Scientist: The target is bacterial peptide methionine sulfoxide reductase MsrA: MIRENLNNNVREITLAGGCFWGTEMYFKAIRGVIKTEVGYANGKTQNPTYEDVCHHNTGHAEVVKVTYDNQVISLPFLLSMYFEVIDPVAVNRQGNDVGIQYRTGIYYSDPADEAVILASVQALRMEYGVPLAIEVLPLENYSAAEGYHQEYLIKNPGGYCHIGNREFKKAAVARDPSIK

The starting minibinder is: QYLPDEEIDELVREAVEIFKKTGKLMPLVPALTMASREQKERLKKKYGPLLGEKDRRHVMEIFDILL

Folding the sequences together gives this model.
Amino acid sequence: MIRENLNNNVREITLAGGCFWGTEMYFKAIRGVIKTEVGYANGKTQNPTYEDVCHHNTGHAEVVKVTYDNQVISLPFLLSMYFEVIDPVAVNRQGNDVGIQYRTGIYYSDPADEAVILASVQALRMEYGVPLAIEVLPLENYSAAEGYHQEYLIKNPGGYCHIGNREFKKAAVARDPSIK
Amino acid sequence: QYLPDEEIDELVREAVEIFKKTGKLMPLVPALTMASREQKERLKKKYGPLLGEKDRRHVMEIFDILL
Repeated sequence: MIRENLNNNVREITLAGGCFWGTEMYFKAIRGVIKTEVGYANGKTQNPTYEDVCHHNTGHAEVVKVTYDNQVISLPFLLSMYFEVIDPVAVNRQGNDVGIQYRTGIYYSDPADEAVILASVQALRMEYGVPLAIEVLPLENYSAAEGYHQEYLIKNPGGYCHIGNREFKKAAVARDPSIK
Repeated sequence: QYLPDEEIDELVREAVEIFKKTGKLMPLVPALTMASREQKERLKKKYGPLLGEKDRRHVMEIFDILL
């Protein structure tokens, strides 16, 4: 039987790590990431605008939908890179960006990924003396953000970015030792 | 697709050594995702008696989540 999707190794995970301009640019730098799309997820309403998310209590997080090749990087390795650029104990903020839309979260599309995600968050928790604020939930109520938000820092290299150049350099050279 | 026993044993050994030296458990997760259920069960039994009580709890929890 021929599978409907010939690229079984093309996987998807949706990550909330604060302002999606910086997080998108960061994930794009990681070898094995094929595609990114910024959007809004896991809120109470459907099809919100950027204005709605920021000002109308829709409950959405700013997210990056990450498409990756699992023959190049594994999900737990990708999550380890994500952990490097978030404050996992901060509630409804990342750095100077304050609001529920800037909360941390890992939102999965394939339920089979849940165990690996939970193990990864539990392993991270070892480094902290308080509960982590990272949500782990199925992806729900996803809407792609407006076109001008997509690849914002590529289009606007001097734009706001909460992630430093050191982290971008580390992302660009990172390799998953569990994959040959 | 799972790694051969020799390769998975080395990856897990390295991850446990990193944990003992640094307190960082994260490397164990990708190592165990490359292990079959049977390999995970064998390694859980191997490392249970080799760890002190506190370390054992943390390491065994990662095994249990992934089994």

Where do they meet?

Colleague: Binder helices 2 and 4 lie against a largely nonpolar helical surface of the target, spanning Pro76 to Phe83 and Ala115 to Glu127, beside a target loop around Ser178. The complexes are models, and every binding outcome is a prediction drawn from them.

Scientist: The first trial is His58Pro, in helix 4, where histidine rests on target Met126.

Colleague: It is computed to be favorable and becomes the current lead. Proline keeps that contact, while binder Phe19 loses it. A compact nonpolar ring may suit the methionine better, though the contacts don't establish why.

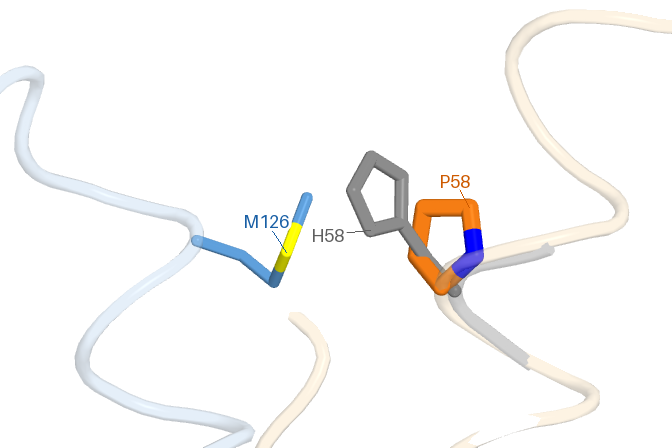
His58Pro beside target Met126, with the old side chain gray, the new one orange and target residues blue. Each close-up shows one of several predicted models, with close polar atoms joined by dashes; the text counts only contacts that most of the models share.

Scientist: What about Met26His, in helix 2? Methionine touches target Pro76, Ser80, Phe83, Ser120 and Ala123.

Colleague: That is computed to be strongly unfavorable. No reliable bound arrangement emerges. A rigid, polar ring probably cannot replace a flexible chain reaching between target helices.

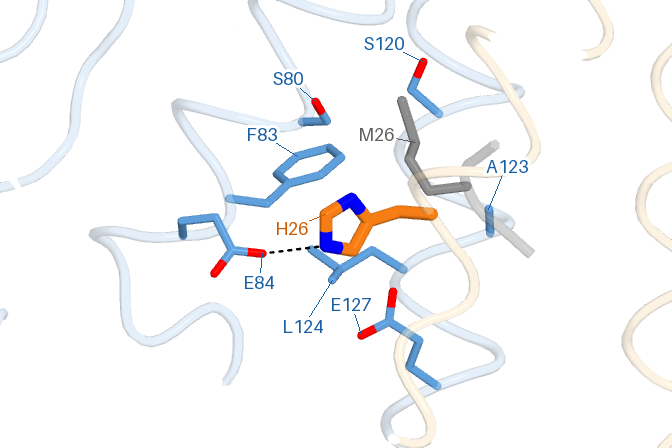
Met26His among target residues including Ser80, Phe83, Ser120 and Ala123.

Scientist: And Leu25Ile/Ile62Met? Leu25, in helix 2, meets target Ala123; Ile62, in helix 4, meets Ala119, Gln122 and Ala123.

Colleague: The pair is computed to be unfavorable. Both new residues touch target Ala123 and Met126, so position 62 leaves Ala119 and Gln122. That shift may loosen helix 4, but neither change is isolated.

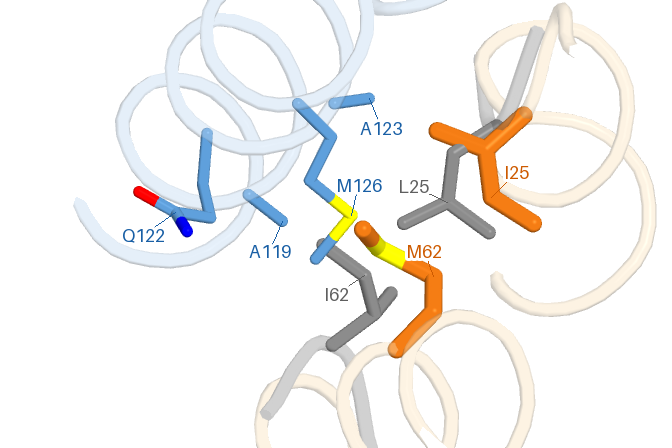
Leu25Ile/Ile62Met with target Ala119, Gln122, Ala123 and Met126.

Scientist: In helix 4, Glu61 hydrogen-bonds to target Gln122, and Leu66 covers Val116 and Ala119. How does Glu61Arg/Leu66Glu fare?

Colleague: It is computed to be highly unfavorable. Arg61 lies against target Met126, and Glu66 finds no stable partner. Placing a charge by a nonpolar patch plausibly contributes.

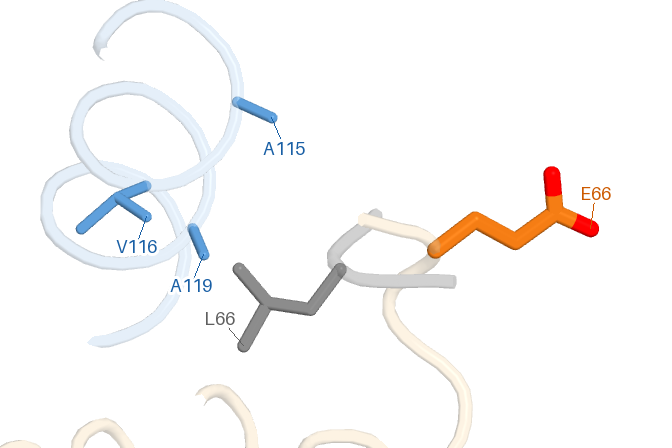
Leu66Glu with target Ala115, Val116 and Ala119.

Scientist: Met34Arg changes a helix 2 residue that only grazes target Ser178.

Colleague: This is computed to be favorable, and joins Pro58 in the current lead. Arginine rests against Ser178 and hydrogen-bonds to its backbone. Its long reach and donor groups probably help secure the target loop.

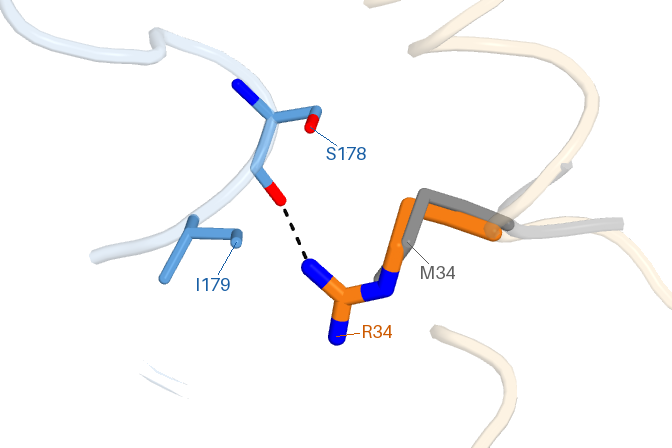
Met34Arg with target Ser178 and Ile179.

Scientist: What of Ile65Tyr, in helix 4? Isoleucine contacts target Leu118, Ala119 and Gln122.

Colleague: Tyrosine is computed to be strongly unfavorable. It keeps those partners, but binder Ile62 loses target Ala119 and Gln122. The bulky ring may disturb the surrounding fit.

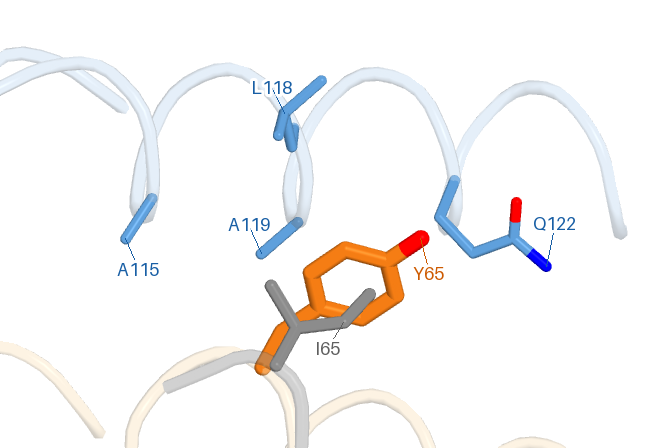
Ile65Tyr with target Ala115, Leu118, Ala119 and Gln122.

Scientist: And Leu25Phe/Leu66Phe? Here Leu25 touches target Ala123 and Met126, while Leu66 touches Val116 and Ala119.

Colleague: Together they are computed to be very unfavorable. Phe25 adds contact and a backbone hydrogen bond with target Glu127, while Phe66 keeps only Ala119. Binder Met26 leaves target Pro76, and Glu61 loses its hydrogen bond, suggesting that the binder is displaced.

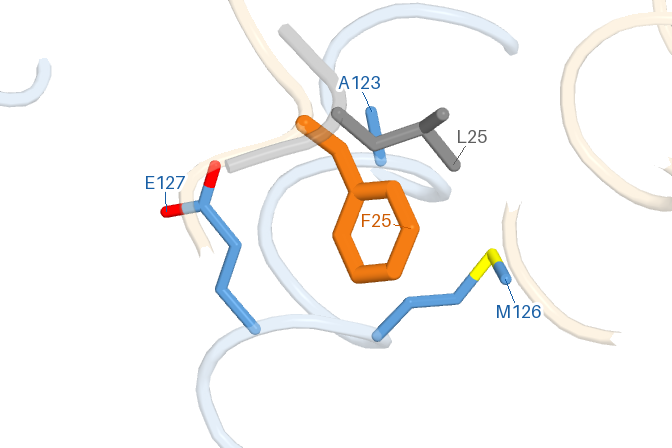
Leu25Phe with target Ala123, Met126 and Glu127.

Scientist: Next is Leu11Arg/Pro30Met. Leu11, in helix 1, leans on target Ser178; Pro30, in helix 2, on Pro76.

Colleague: The combination is computed to be favorable, so both enter the current lead. Arg11 adds a hydrogen bond to the backbone of target Ser178, and Met30 reaches Phe77 as well as Pro76. Either the loop bond or the wider nonpolar contact could account for the gain.

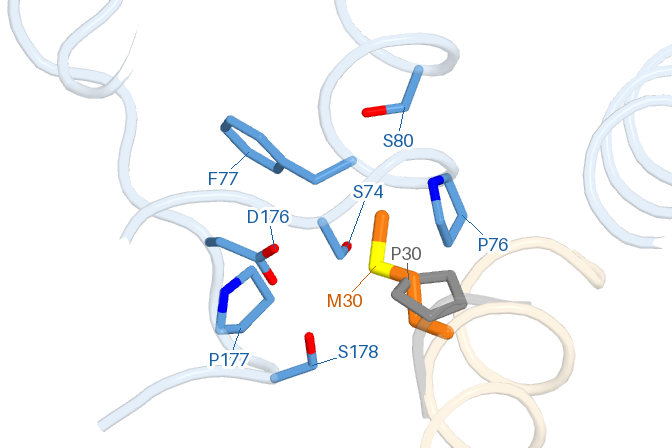
Pro30Met with target residues including Pro76, Phe77 and Ser178.

Scientist: Leu66 now covers target Ala115, Val116 and Ala119. What does Leu66Gln do?

Colleague: It is computed to be sharply unfavorable. Glutamine merely brushes Ala115, and binder Val29 and Thr33 lose contacts too. Even without a charge, a polar side chain seems ill suited to this patch.

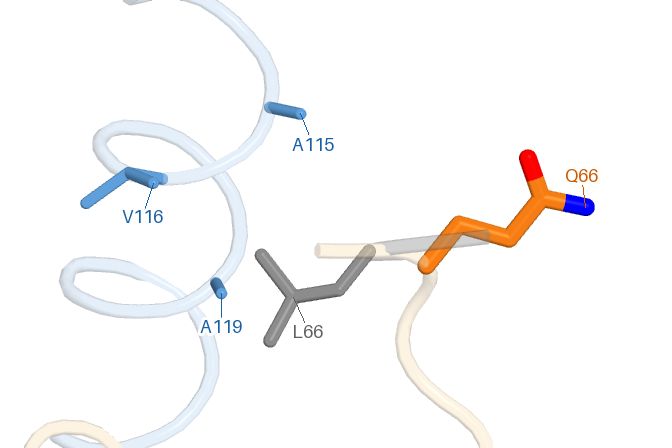
Leu66Gln with target Ala115, Val116 and Ala119.

Scientist: How about Ile65Tyr on this lead, where isoleucine meets target Ala115, Leu118, Ala119 and Gln122?

Colleague: Here it is computed to be unfavorable. Tyrosine gives up Ala115, and binder Met26 loses target Phe83. Again, the ring's bulk may unsettle packing elsewhere.

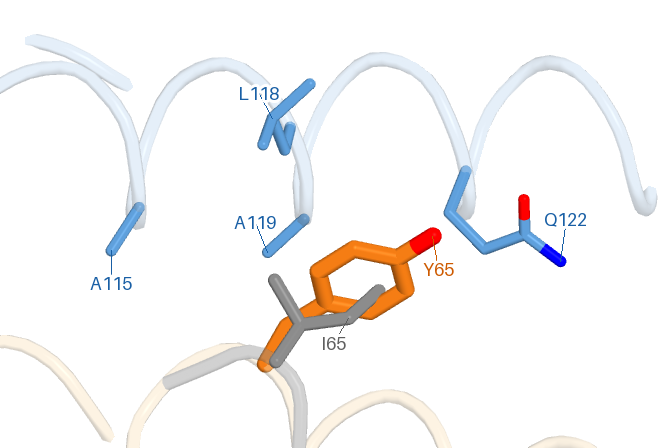
Ile65Tyr beside target Ala115, Leu118, Ala119 and Gln122.

Scientist: And Arg11Lys/Lys24Tyr? Arg11 bonds to the backbone of target Ser178; Lys24, in a binder loop, touches target Glu127.

Colleague: This trial is computed to be unfavorable. Lys11 still touches Ser178 but bonds to the backbone of target Pro177, while Tyr24 stays on Glu127. The cost could come from moving the bond or removing a positive charge near glutamate.

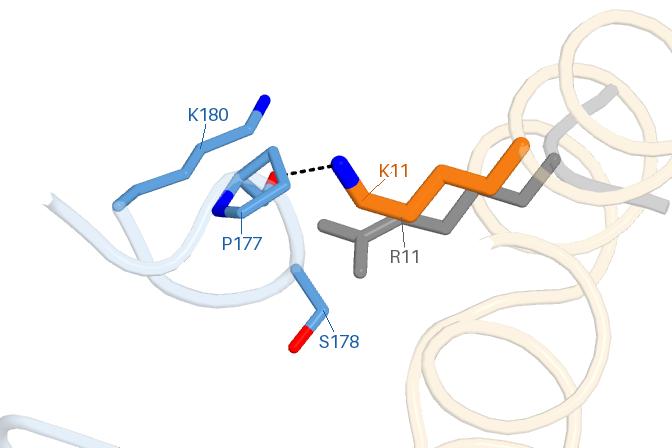
Arg11Lys with target Pro177, Ser178 and Lys180.

Scientist: Ile62Tyr replaces a side chain now seated on target Ala119 and Gln122.

Colleague: That change is computed to be strongly unfavorable. Tyrosine retains only Ala119, binder Ile65 loses target Gln122, and Arg34 loses its loop bond. The ring is probably too large for such close helix packing.

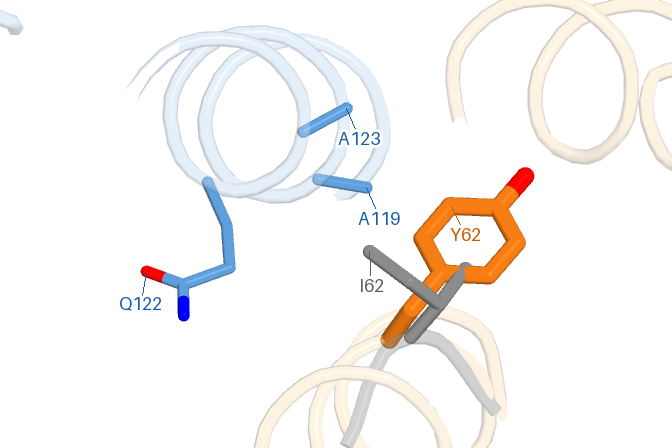
Ile62Tyr with target Ala119, Gln122 and Ala123.

Scientist: What about Glu61Asp/Leu66Met? Glu61 bonds to target Gln122, and Leu66 covers Ala115, Val116 and Ala119.

Colleague: The pair is computed to be roughly neutral, so the current lead stands. Asp61 scarcely reaches Gln122, and Met66 keeps only Ala119. Perhaps the bond matters little and methionine is nonpolar enough to substitute.

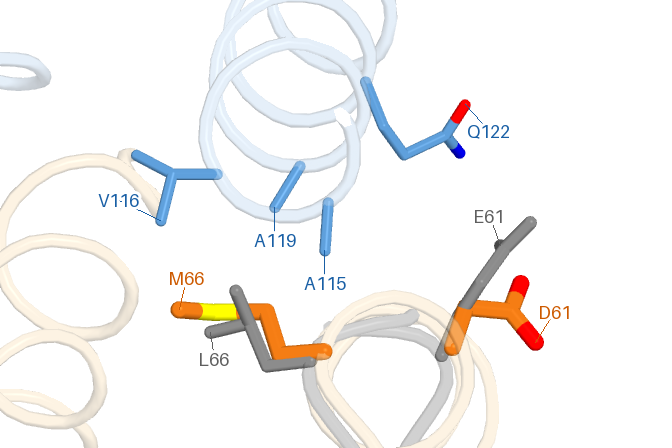
Glu61Asp/Leu66Met with target Ala115, Val116, Ala119 and Gln122.

Scientist: In helix 2, Met26 touches target Pro76, Ser80, Phe83 and Ser120, and Thr33 touches Pro76 and Val116. How does Met26Val/Thr33Val fare?

Colleague: It is computed to be highly unfavorable. Val33 keeps threonine's partners, but Val26 only skims the target. Lost reach at 26 is the likelier cause, although the changes come together.

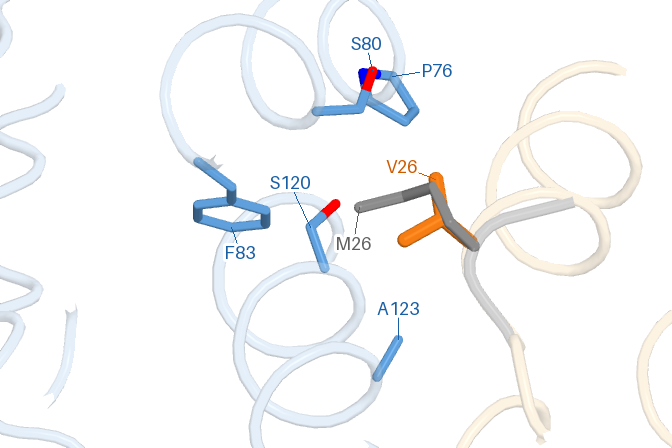
Met26Val with target Pro76, Ser80, Phe83, Ser120 and Ala123.

Scientist: And Leu66Phe alone, where leucine lies on target Ala115, Val116 and Ala119?

Colleague: It is computed to be about neutral and isn't carried forward. Phenylalanine covers the same patch, which apparently accepts various nonpolar shapes. That points toward Leu25Phe as the problem in the earlier pair, though the lead differed then.

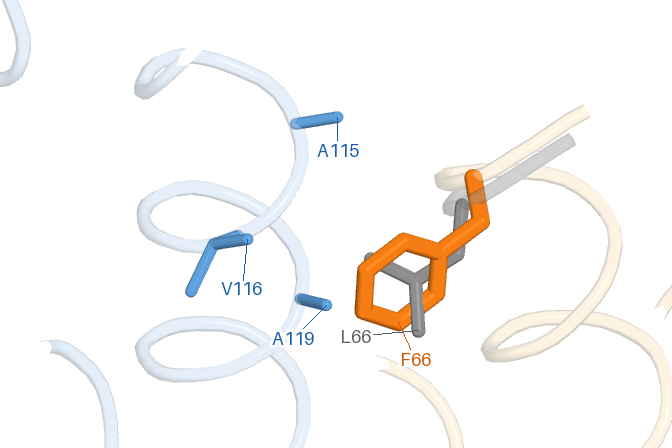
Leu66Phe with target Ala115, Val116 and Ala119.

Scientist: What of Glu61Asp alone, replacing the glutamate bonded to target Gln122?

Colleague: This is computed to be essentially neutral, and glutamate stays. The shorter aspartate hardly touches Gln122, suggesting that the hydrogen bond contributes little.

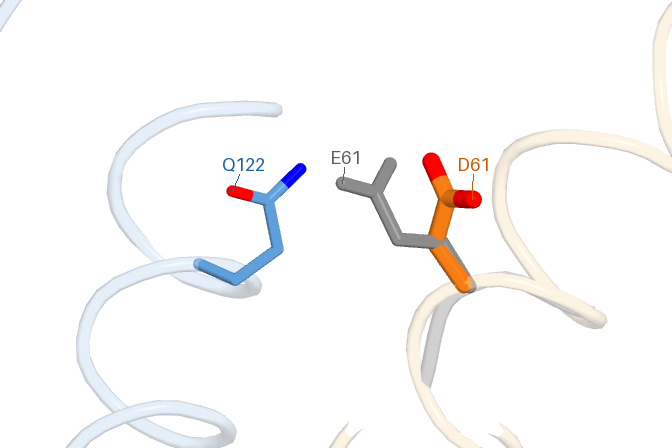
Glu61Asp with target Gln122.

Scientist: And Thr33Trp/Ile65Tyr? Thr33 meets target Pro76 and Val116; Ile65 meets Ala115, Leu118, Ala119 and Gln122.

Colleague: Together they are computed to be unfavorable. Trp33 trades target Val116 for Ser74, Tyr65 loses Ala115, and binder Met26 leaves target Phe83. This resembles Ile65Tyr alone, so tryptophan's own effect is unclear.

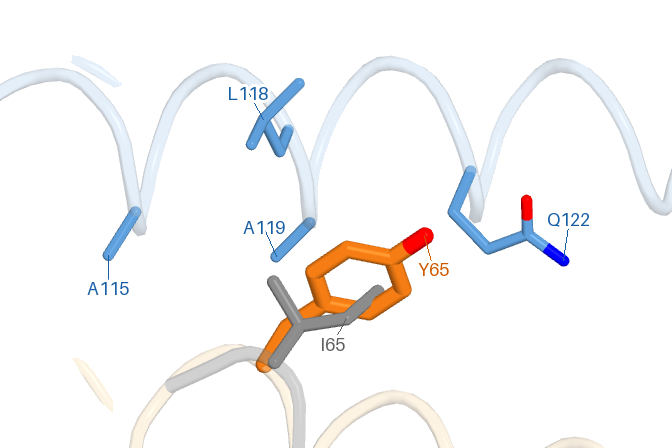
Ile65Tyr near target Ala115, Leu118, Ala119 and Gln122.

Scientist: Which design comes out best overall?

Colleague: The one carrying Leu11Arg/Pro30Met/Met34Arg/His58Pro, whose binding is computed to be far more favorable than the start's, with a confidently modeled interface: QYLPDEEIDERVREAVEIFKKTGKLMPLVMALTRASREQKERLKKKYGPLLGEKDRRPVMEIFDILL

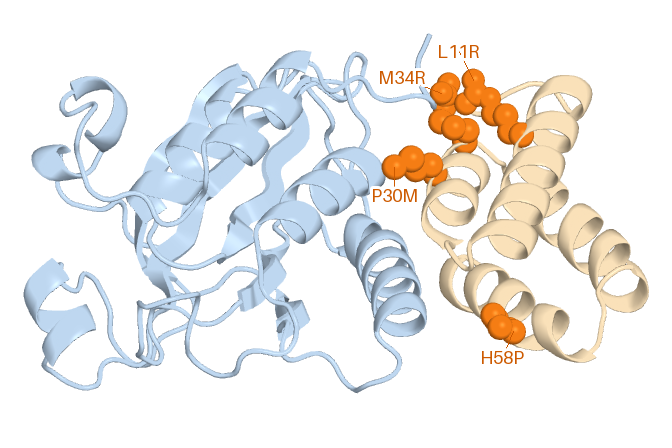
The whole final complex, with the target pale blue, the binder pale orange and side chains differing from the start as orange spheres.

Scientist: So what does this target want from a binder?

Colleague: The predictions favor a closely fitted nonpolar center. Binder Met26 supplies a long, flexible chain between the target helices, while Ile62 and Ile65 sit around target Ala119, and Leu25 covers Ala123 and Met126. Binder position 66 needs a nonpolar side chain, with leucine, phenylalanine and apparently methionine all serving.

Around that center, they favor Pro58 against target Met126 and Arg34 bonding to the backbone of target Ser178. Binder Arg11 and Met30, supported only as a pair, add another bond to that backbone and contact with target Phe77. The hydrogen bond from binder Glu61 appears dispensable.

For predicted binding, avoid short or polar replacements at 26, polar or charged ones at 66, tyrosine at 62 or 65, and probably a large ring at 25.